The target is a ferrous iron transporter FeoA-like domain-containing protein from Mycobacteriaceae.

Target sequence: MSASPPAAPFSLTQLKTGSSALIVGLSEDAPVEVTTRLRHLGFRAGNVVEARRRAPLRDPVMYRLLGYDMCLRANEACHVSVVAL

Starting minibinder sequence: SKSLKERVKELAKIFDERLKEELKKLSEEDRALFKELLKNLVKIFIIDLIKGNPEAIKDFKERVRDVFDFMGKGFDKKLADRIAEEVVKRAQQ

Here is the predicted structure of the unmutated complex.
């Protein structure tokens, strides 16, 4: 029996509409202001996020997190690191 | 004084009143989703004000614009700015 390698993290911006992922953290090189705002919105390790819908111009995207929906632009979402469920 | 829930409801009603005709053009599902998005933004805004976040107003206005961009046709930036400013003024009274 061989162990599978751990799933590689990827940016929330790469999550397909209709899919969910587990948040593993925020990007280390993100500005503190951005990471502070993301944490206040509930983007914390251990939370599940779903990409619900894209705007007609692809940005922003509606995400569901902690039972509520919000719009997040790619320049914020790119700092959220996730792994596939 | 009034609960957070009551304050959120009162401020979110401003969007309902100013967007009545625009929201009628949406499906029932889309209308409900967009009203929920705006209500959530108002809640976050009030909490930011209570916590003394100096960027509360700027963040609120930017996120209202984001929701309007998400809605698409008929929800332009000038309309978003005008309504968000009204909500800000009401919240500070």

All structures and binding outcomes described here are computational estimates, and none has been measured.

The first mutant, N to V at position 40 in helix 2 of the binder, ranks lower than the starting design. The asparagine rests against target Y68 and hydrogen bonds to the backbone of target D69, whereas with valine the binder cannot be placed reliably. A valine side chain cannot form that bond, and its branched shape is less suited to a helix, either of which may contribute. The starting sequence remains the working design.

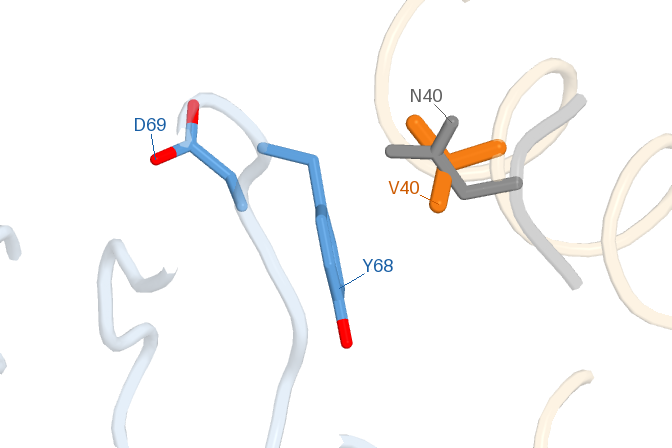
N to V at binder position 40, with the old side chain in gray, the new one in orange, and target Y68 and D69 in blue. These views use one predicted model apiece and draw its polar contacts as dashes; the text goes by what most predictions agree on, which may be fewer bonds.

Substituting F to I at position 70, in helix 3, leaves the ranking about the same. The phenylalanine lies against target R53, R54, A55, M62 and C71. Isoleucine keeps these neighbors and adds target P60 and V61. Binder D66 and D69 also reach target P60, while binder L37 loses target M70. The patch appears to accept an aliphatic group as readily as a ring, but with no net gain F70 is retained.

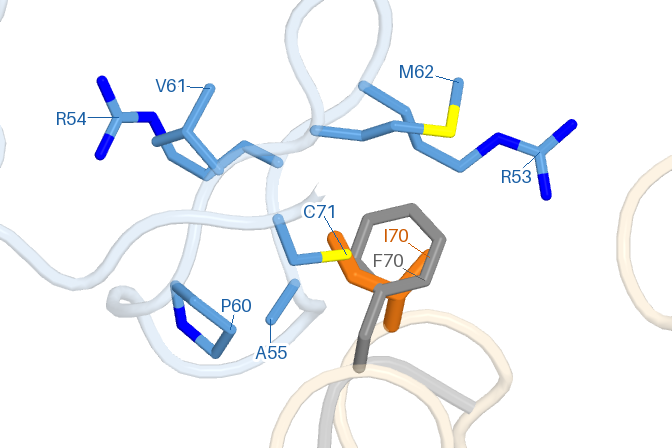
F to I at binder position 70, among target R53, R54, A55, P60, V61, M62 and C71.

The calculation favors F to Y at position 45, in helix 2. Phenylalanine has no consistent contact with the target, while tyrosine settles against H40 on a target helix. The added hydroxyl may make the ring a better neighbor for the polar imidazole, although no hydrogen bond is seen. Binder E55 also ceases to lie near the similarly charged target E33. Y45 is carried into the working design.

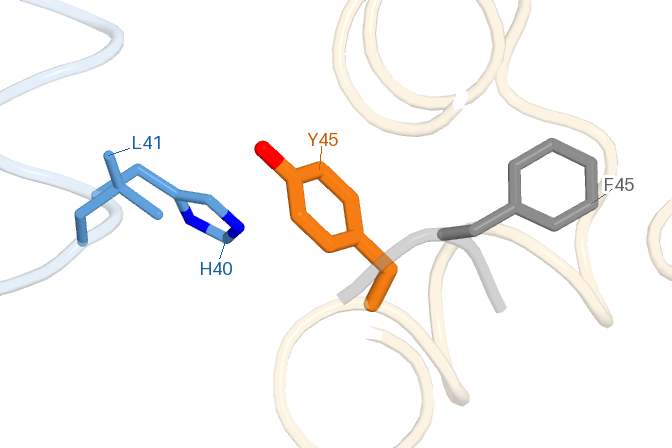
F to Y at binder position 45, beside target H40 and L41.

With D to N at position 66, in helix 3, the mutant scores about level with the working design. The aspartate leans on target R73 and forms a salt bridge with it, but also sits near the negative charge of target E76. Asparagine holds the arginine through a hydrogen bond and avoids the repulsion, and binder E62 gains a salt bridge with target R37. These gains and losses plausibly cancel, and D66 stays.

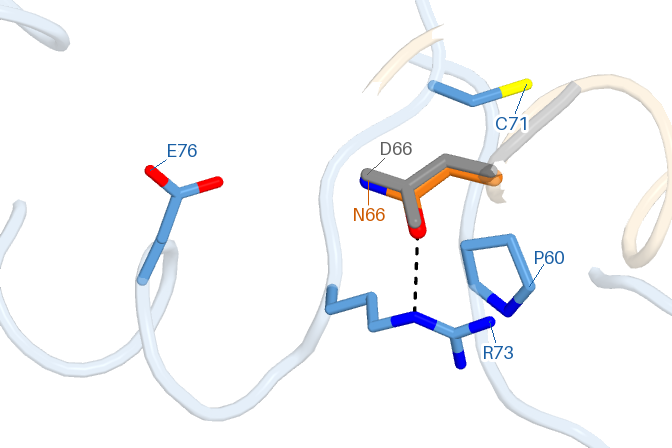
D to N at binder position 66, with target P60, C71, R73 and E76.

D to H at position 66 is computed to be unfavorable. Like asparagine, histidine touches target R73 and replaces the salt bridge with a hydrogen bond, so the loss of charge alone does not account for the result. In this mutant, however, binder N40 loses its hydrogen bond to the backbone of target D69. The larger ring may shift the binder enough to disturb helix 2, and it is not adopted.

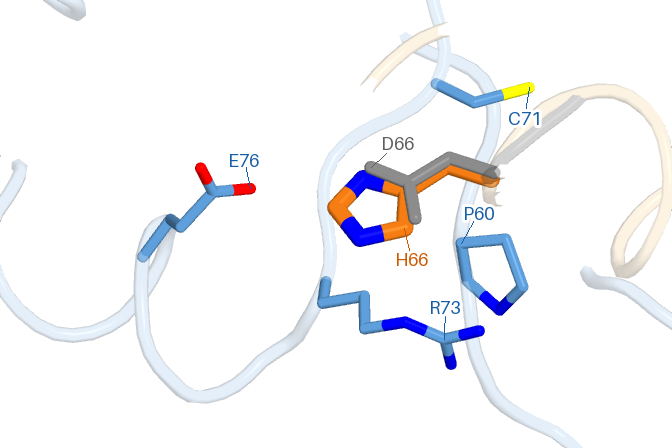
D to H at binder position 66, near target P60, C71, R73 and E76.

A mutant combining I to Q at position 44, E to D at position 62 and R to W at position 63 ranks far lower. In the working design, I44 on helix 2 contacts target L41. On helix 3, E62 only grazes target R37, and R63 forms a salt bridge with target E76 while lying near target R37. The mutant yields no dependable bound arrangement. Making a nonpolar contact polar and replacing a charge pair with a bulky ring could both be costly, but their effects cannot be separated here.

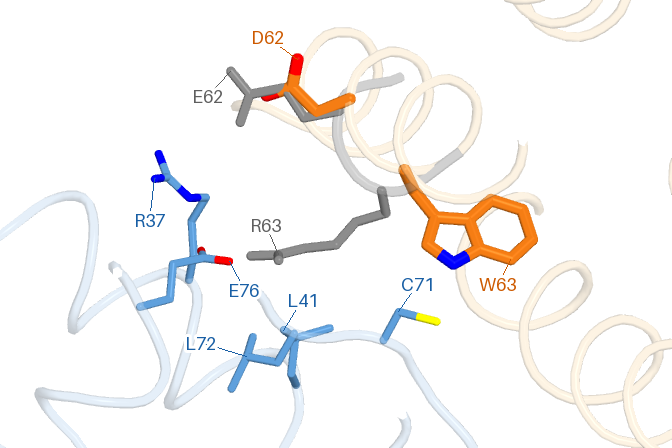
R to W at binder position 63 and E to D at position 62, overlaid on the working design's pose with target R37, L41, C71, L72 and E76.

Together, N to Y at position 40, D to M at position 59 and D to Q at position 69 are strongly disfavored by the calculation. Tyrosine still meets target Y68 but lacks the hydrogen bond to the backbone of target D69. In helix 3, methionine stays against target R37 without the aspartate's salt bridge, and glutamine trades a salt bridge with target R73 for a hydrogen bond and a contact with target P60. Binder L37 and I44 also lose target M62 and L41, respectively. The combined loss of polar pairing is a likely cause, though no single substitution can be blamed, and none is kept.

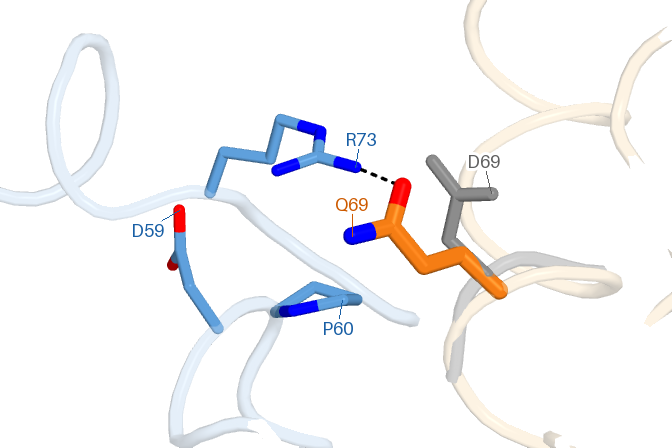
D to Q at binder position 69, with target D59, P60 and R73.

I to W at position 44 scores below the working design. Tryptophan preserves the isoleucine's contact with target L41, extends to target Y68, and makes a backbone hydrogen bond to target H40. Further along helix 2, however, binder L37 parts from target M70. The local gains do not explain the lower rank; one possibility is that the indole is too large for the helix to sit well.

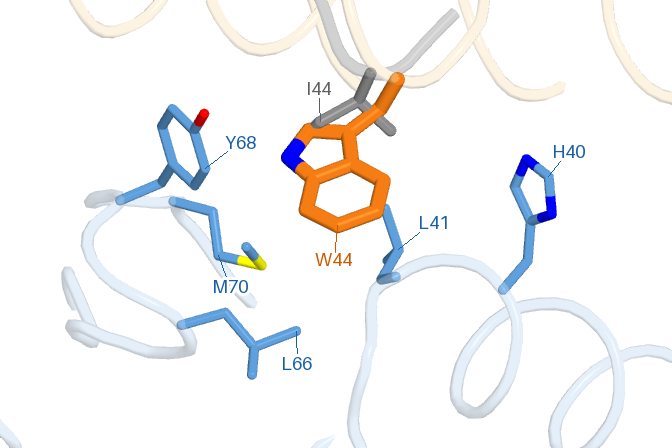
I to W at binder position 44, among target H40, L41, L66, Y68 and M70.

Combining L to F at position 37, N to E at position 40 and Y to F at position 45 is predicted to diminish binding greatly. All three sites lie on helix 2, where L37 covers target M62, D69 and M70, N40 bonds to the target backbone, and Y45 meets target H40. No trustworthy complex emerges for the mutant. It reverses the earlier favorable substitution and introduces a negative charge near target D69, but the share of each change is uncertain. The working design is unchanged.

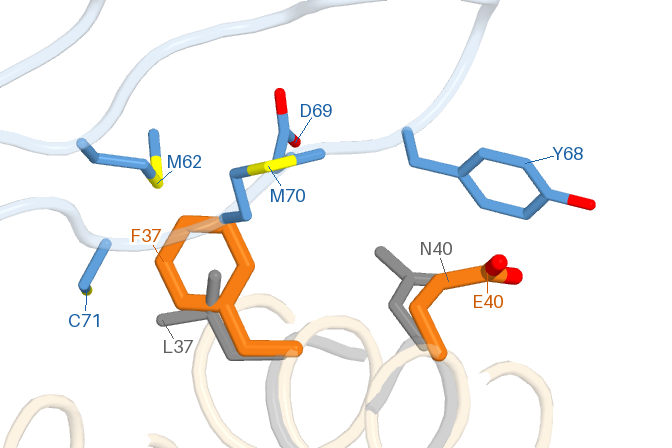
L to F at binder position 37 and N to E at position 40, superimposed on the working design's pose with target M62, Y68, D69, M70 and C71.

The substitution I to S at position 44 ranks far lower. Serine gives up the isoleucine's contact with target L41 and only brushes target H40 and Y68. A new salt bridge between binder E62 and target R37 evidently does not compensate. Serine is both smaller and more polar than isoleucine, so this mutant alone cannot distinguish the two effects, but a hydroxyl without a partner is generally costly beside a nonpolar surface.

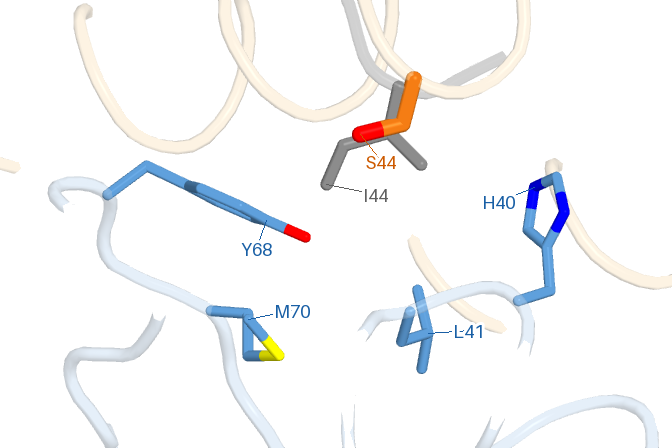
I to S at binder position 44, with target H40, L41, Y68 and M70.

On its own, L to F at position 37 is disfavored by the calculation. Phenylalanine retains the leucine's contacts with target strand residues M62, D69 and M70 and adds target C71. Binder L41 also reaches target M70, and binder E62 pairs with target R37. Against these gains, binder N40 loses its hydrogen bond to the backbone of target D69, as it did with histidine at position 66. This suggests that the bond matters more than the extra packing, and L37 is retained.

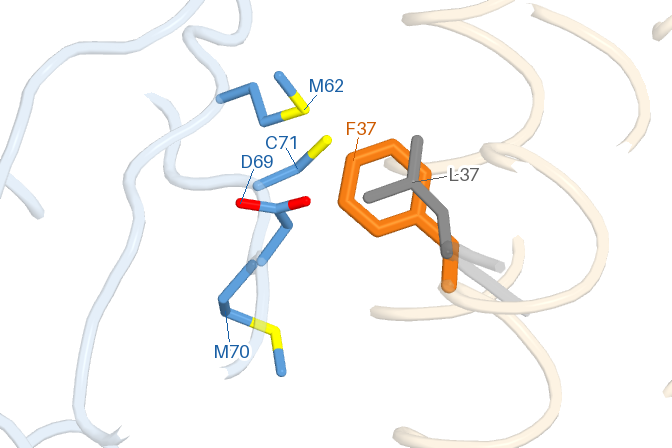
L to F at binder position 37, against target M62, D69, M70 and C71.

A mutant carrying L to K at position 4, D to L at position 48 and K to P at position 77 scores far above the working design. Positions 4 and 77, in helices 1 and 4, have no persistent target contact before or after. At position 48 in helix 2, the aspartate scarcely reaches target H40, whereas leucine lies against it. Nonpolar cover for the histidine ring is the most visible explanation, but the other substitutions could act through the binder's fold, so the credit cannot be assigned. All three enter the working design.

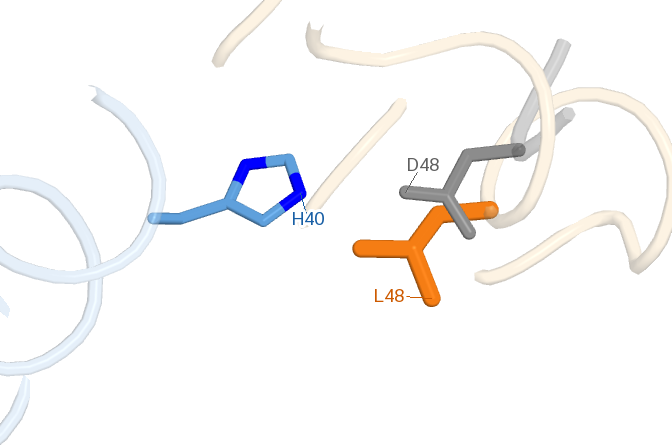
D to L at binder position 48, beside target H40.

R to A at position 63 is computed to be highly unfavorable. The arginine has a mixed environment, paired with target E76 but close to the positive charge of target R37. Alanine removes both interactions and makes no lasting contact of its own. The backbone hydrogen bond that binder I44 makes to target H40 in the current working design also disappears. The arginine's salt bridge and long side chain appear to outweigh the nearby repulsion.

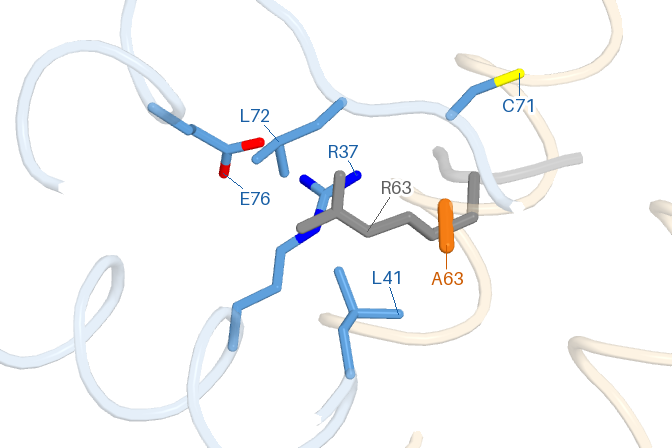
R to A at binder position 63, with target R37, L41, C71, L72 and E76.

The mutant with R to Q at position 63 ranks lower than the working design. Glutamine makes only glancing contact with target R37, L41, C71 and E76, and the salt bridge is gone. Its length and polarity may explain why the penalty is milder than for alanine, but a neutral amide does not seem to replace the positive charge.

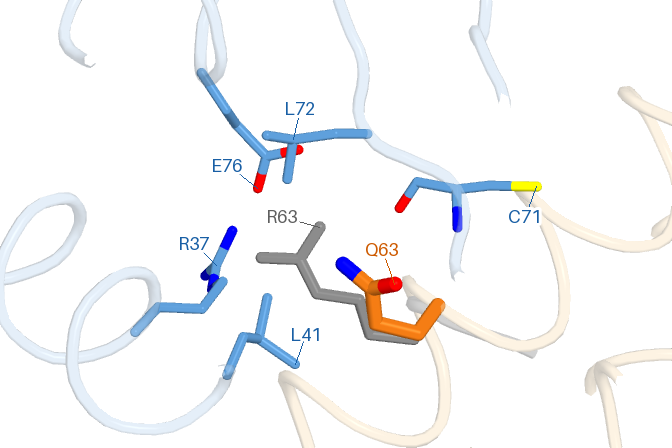
R to Q at binder position 63, among target R37, L41, C71, L72 and E76.

Y to L at position 45 is predicted to diminish binding sharply. In the working design the tyrosine now spans target H40 and L41, while leucine engages neither steadily. The loss spreads along helix 2: binder K43 leaves target Y68, and binder I44 loses both its backbone hydrogen bond to target H40 and its contact with target L41. The tyrosine probably helps seat this whole segment, a role that neither leucine nor the original phenylalanine fills as well. Y45 stays.

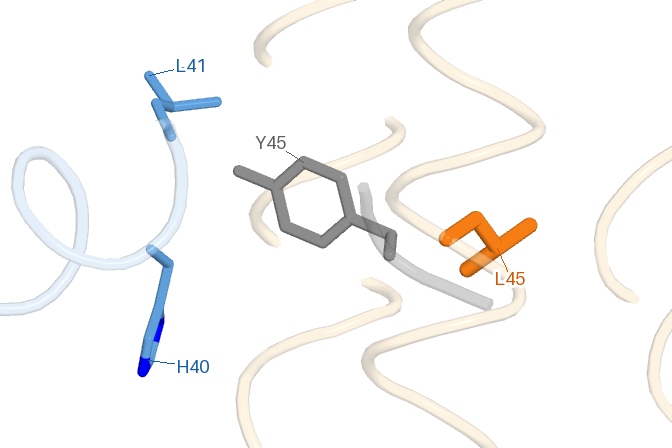
Y to L at binder position 45, next to target H40 and L41.

The calculation strongly disfavors R to L at position 63. Leucine cannot reproduce the arginine's salt bridge with target E76, and the modelled complex is too uncertain for new contacts to be read. Taken with alanine and glutamine, the result suggests that this site needs a long, positively charged side chain, for which hydrophobic bulk is no substitute. The working design keeps R63.

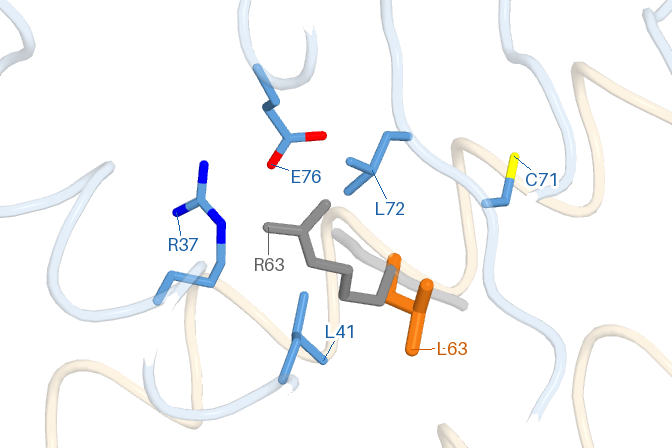
R to L at binder position 63, near target R37, L41, C71, L72 and E76.

D to L at position 69, in helix 3, scores below the working design. The aspartate forms a salt bridge with R73 in a target loop, and leucine exchanges this for nonpolar contact with target P60 and R73. Charge complementarity seems to be worth more here than added surface contact, and the aspartate is retained.

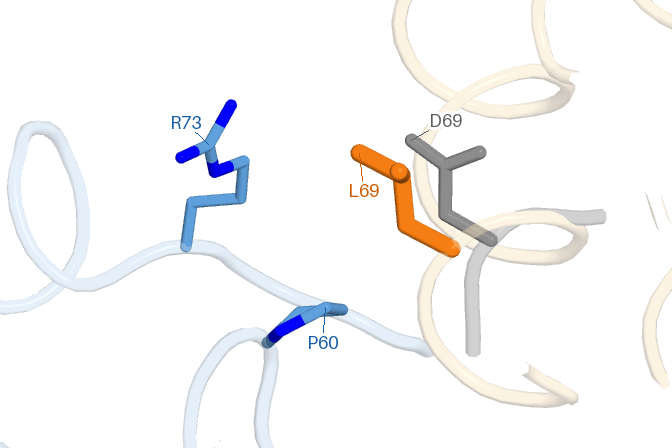
D to L at binder position 69, with target P60 and R73.

Substituting I to L at position 44 makes no appreciable difference to the ranking. Leucine keeps the backbone hydrogen bond to target H40 but loses the isoleucine's contact with target L41. That contact therefore appears dispensable when the residue remains nonpolar and the backbone bond survives. The substitution is not carried forward.

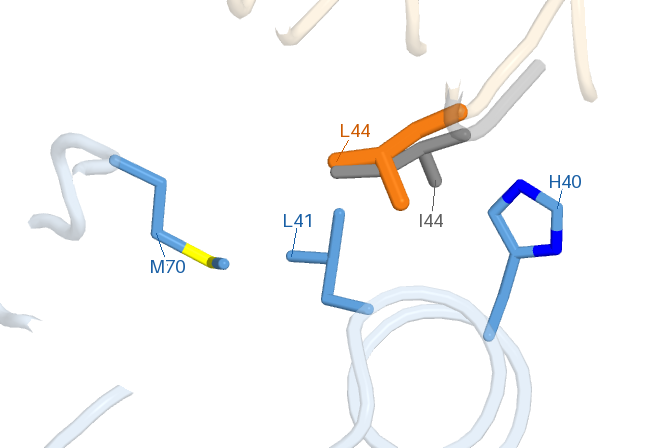
I to L at binder position 44, beside target H40, L41 and M70.

I to A at position 44 is predicted to boost binding. Alanine also gives up target L41 while preserving the backbone hydrogen bond to target H40. Its neighbors adjust: binder L41 takes over from binder L37 against target M70, binder K43 leaves target Y68, and binder D59 comes near the like charge of target E76. These contacts do not clearly explain the gain. A small, nonpolar residue that favors helix formation may let helix 2 settle more comfortably, which would fit the penalty for tryptophan and imply that serine suffers from its polarity or weaker helix preference rather than its size. A44 joins the working design.

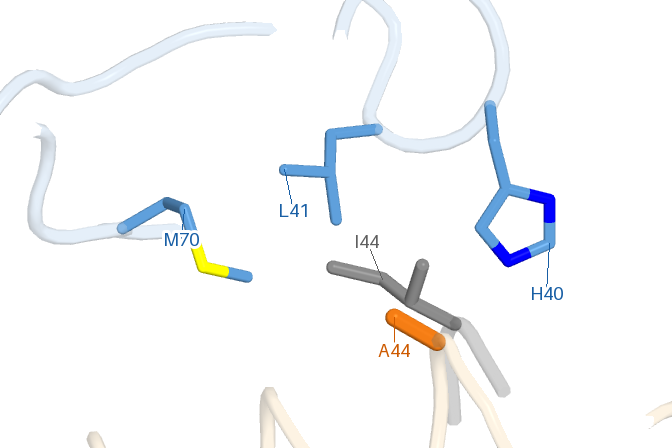
I to A at binder position 44, with target H40, L41 and M70.

The resulting design is the best overall, ranking far higher than the start with a confidently predicted interface. It carries L to K at position 4, I to A at position 44, F to Y at position 45, D to L at position 48 and K to P at position 77.

Final sequence: SKSKKERVKELAKIFDERLKEELKKLSEEDRALFKELLKNLVKAYIILLIKGNPEAIKDFKERVRDVFDFMGKGFDPKLADRIAEEVVKRAQQ

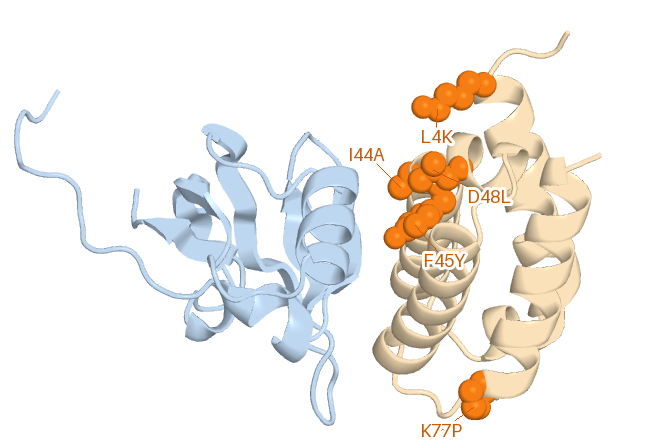
The final complex, with the target in pale blue, the binder in pale orange, and side chains that differ from the start as orange spheres.

Against this target, the predictions favor a binder whose helix 2 presents a closely fitted, mostly nonpolar face. Binder L33, L37 and L41 cover the target strands around M62, M70 and C71, flanked by a salt bridge from binder D30 to target R53, although of these only position 37 is tested by substitution. Asparagine is preferred at position 40, where it bonds to the backbone of target D69. Around target H40, the favored arrangement is alanine at position 44, tyrosine at 45 and leucine at 48, with the leucine supported only in combination with binder K4 and P77.

On helix 3, the predictions favor complementary charges: binder D59 facing target R37, binder R63 facing target E76, and binder D66 and D69 facing target R73. Position 66 tolerates asparagine, and the hydrophobic site at position 70 accepts phenylalanine or isoleucine. The calculations disfavor larger rings at binder positions 37, 44 and 66, valine at 40, serine at 44, loss of the tyrosine at 45, and neutral replacements at 63 or 69. In several mutants added contact comes with a lower rank, particularly when it costs a salt bridge or the hydrogen bond from binder N40.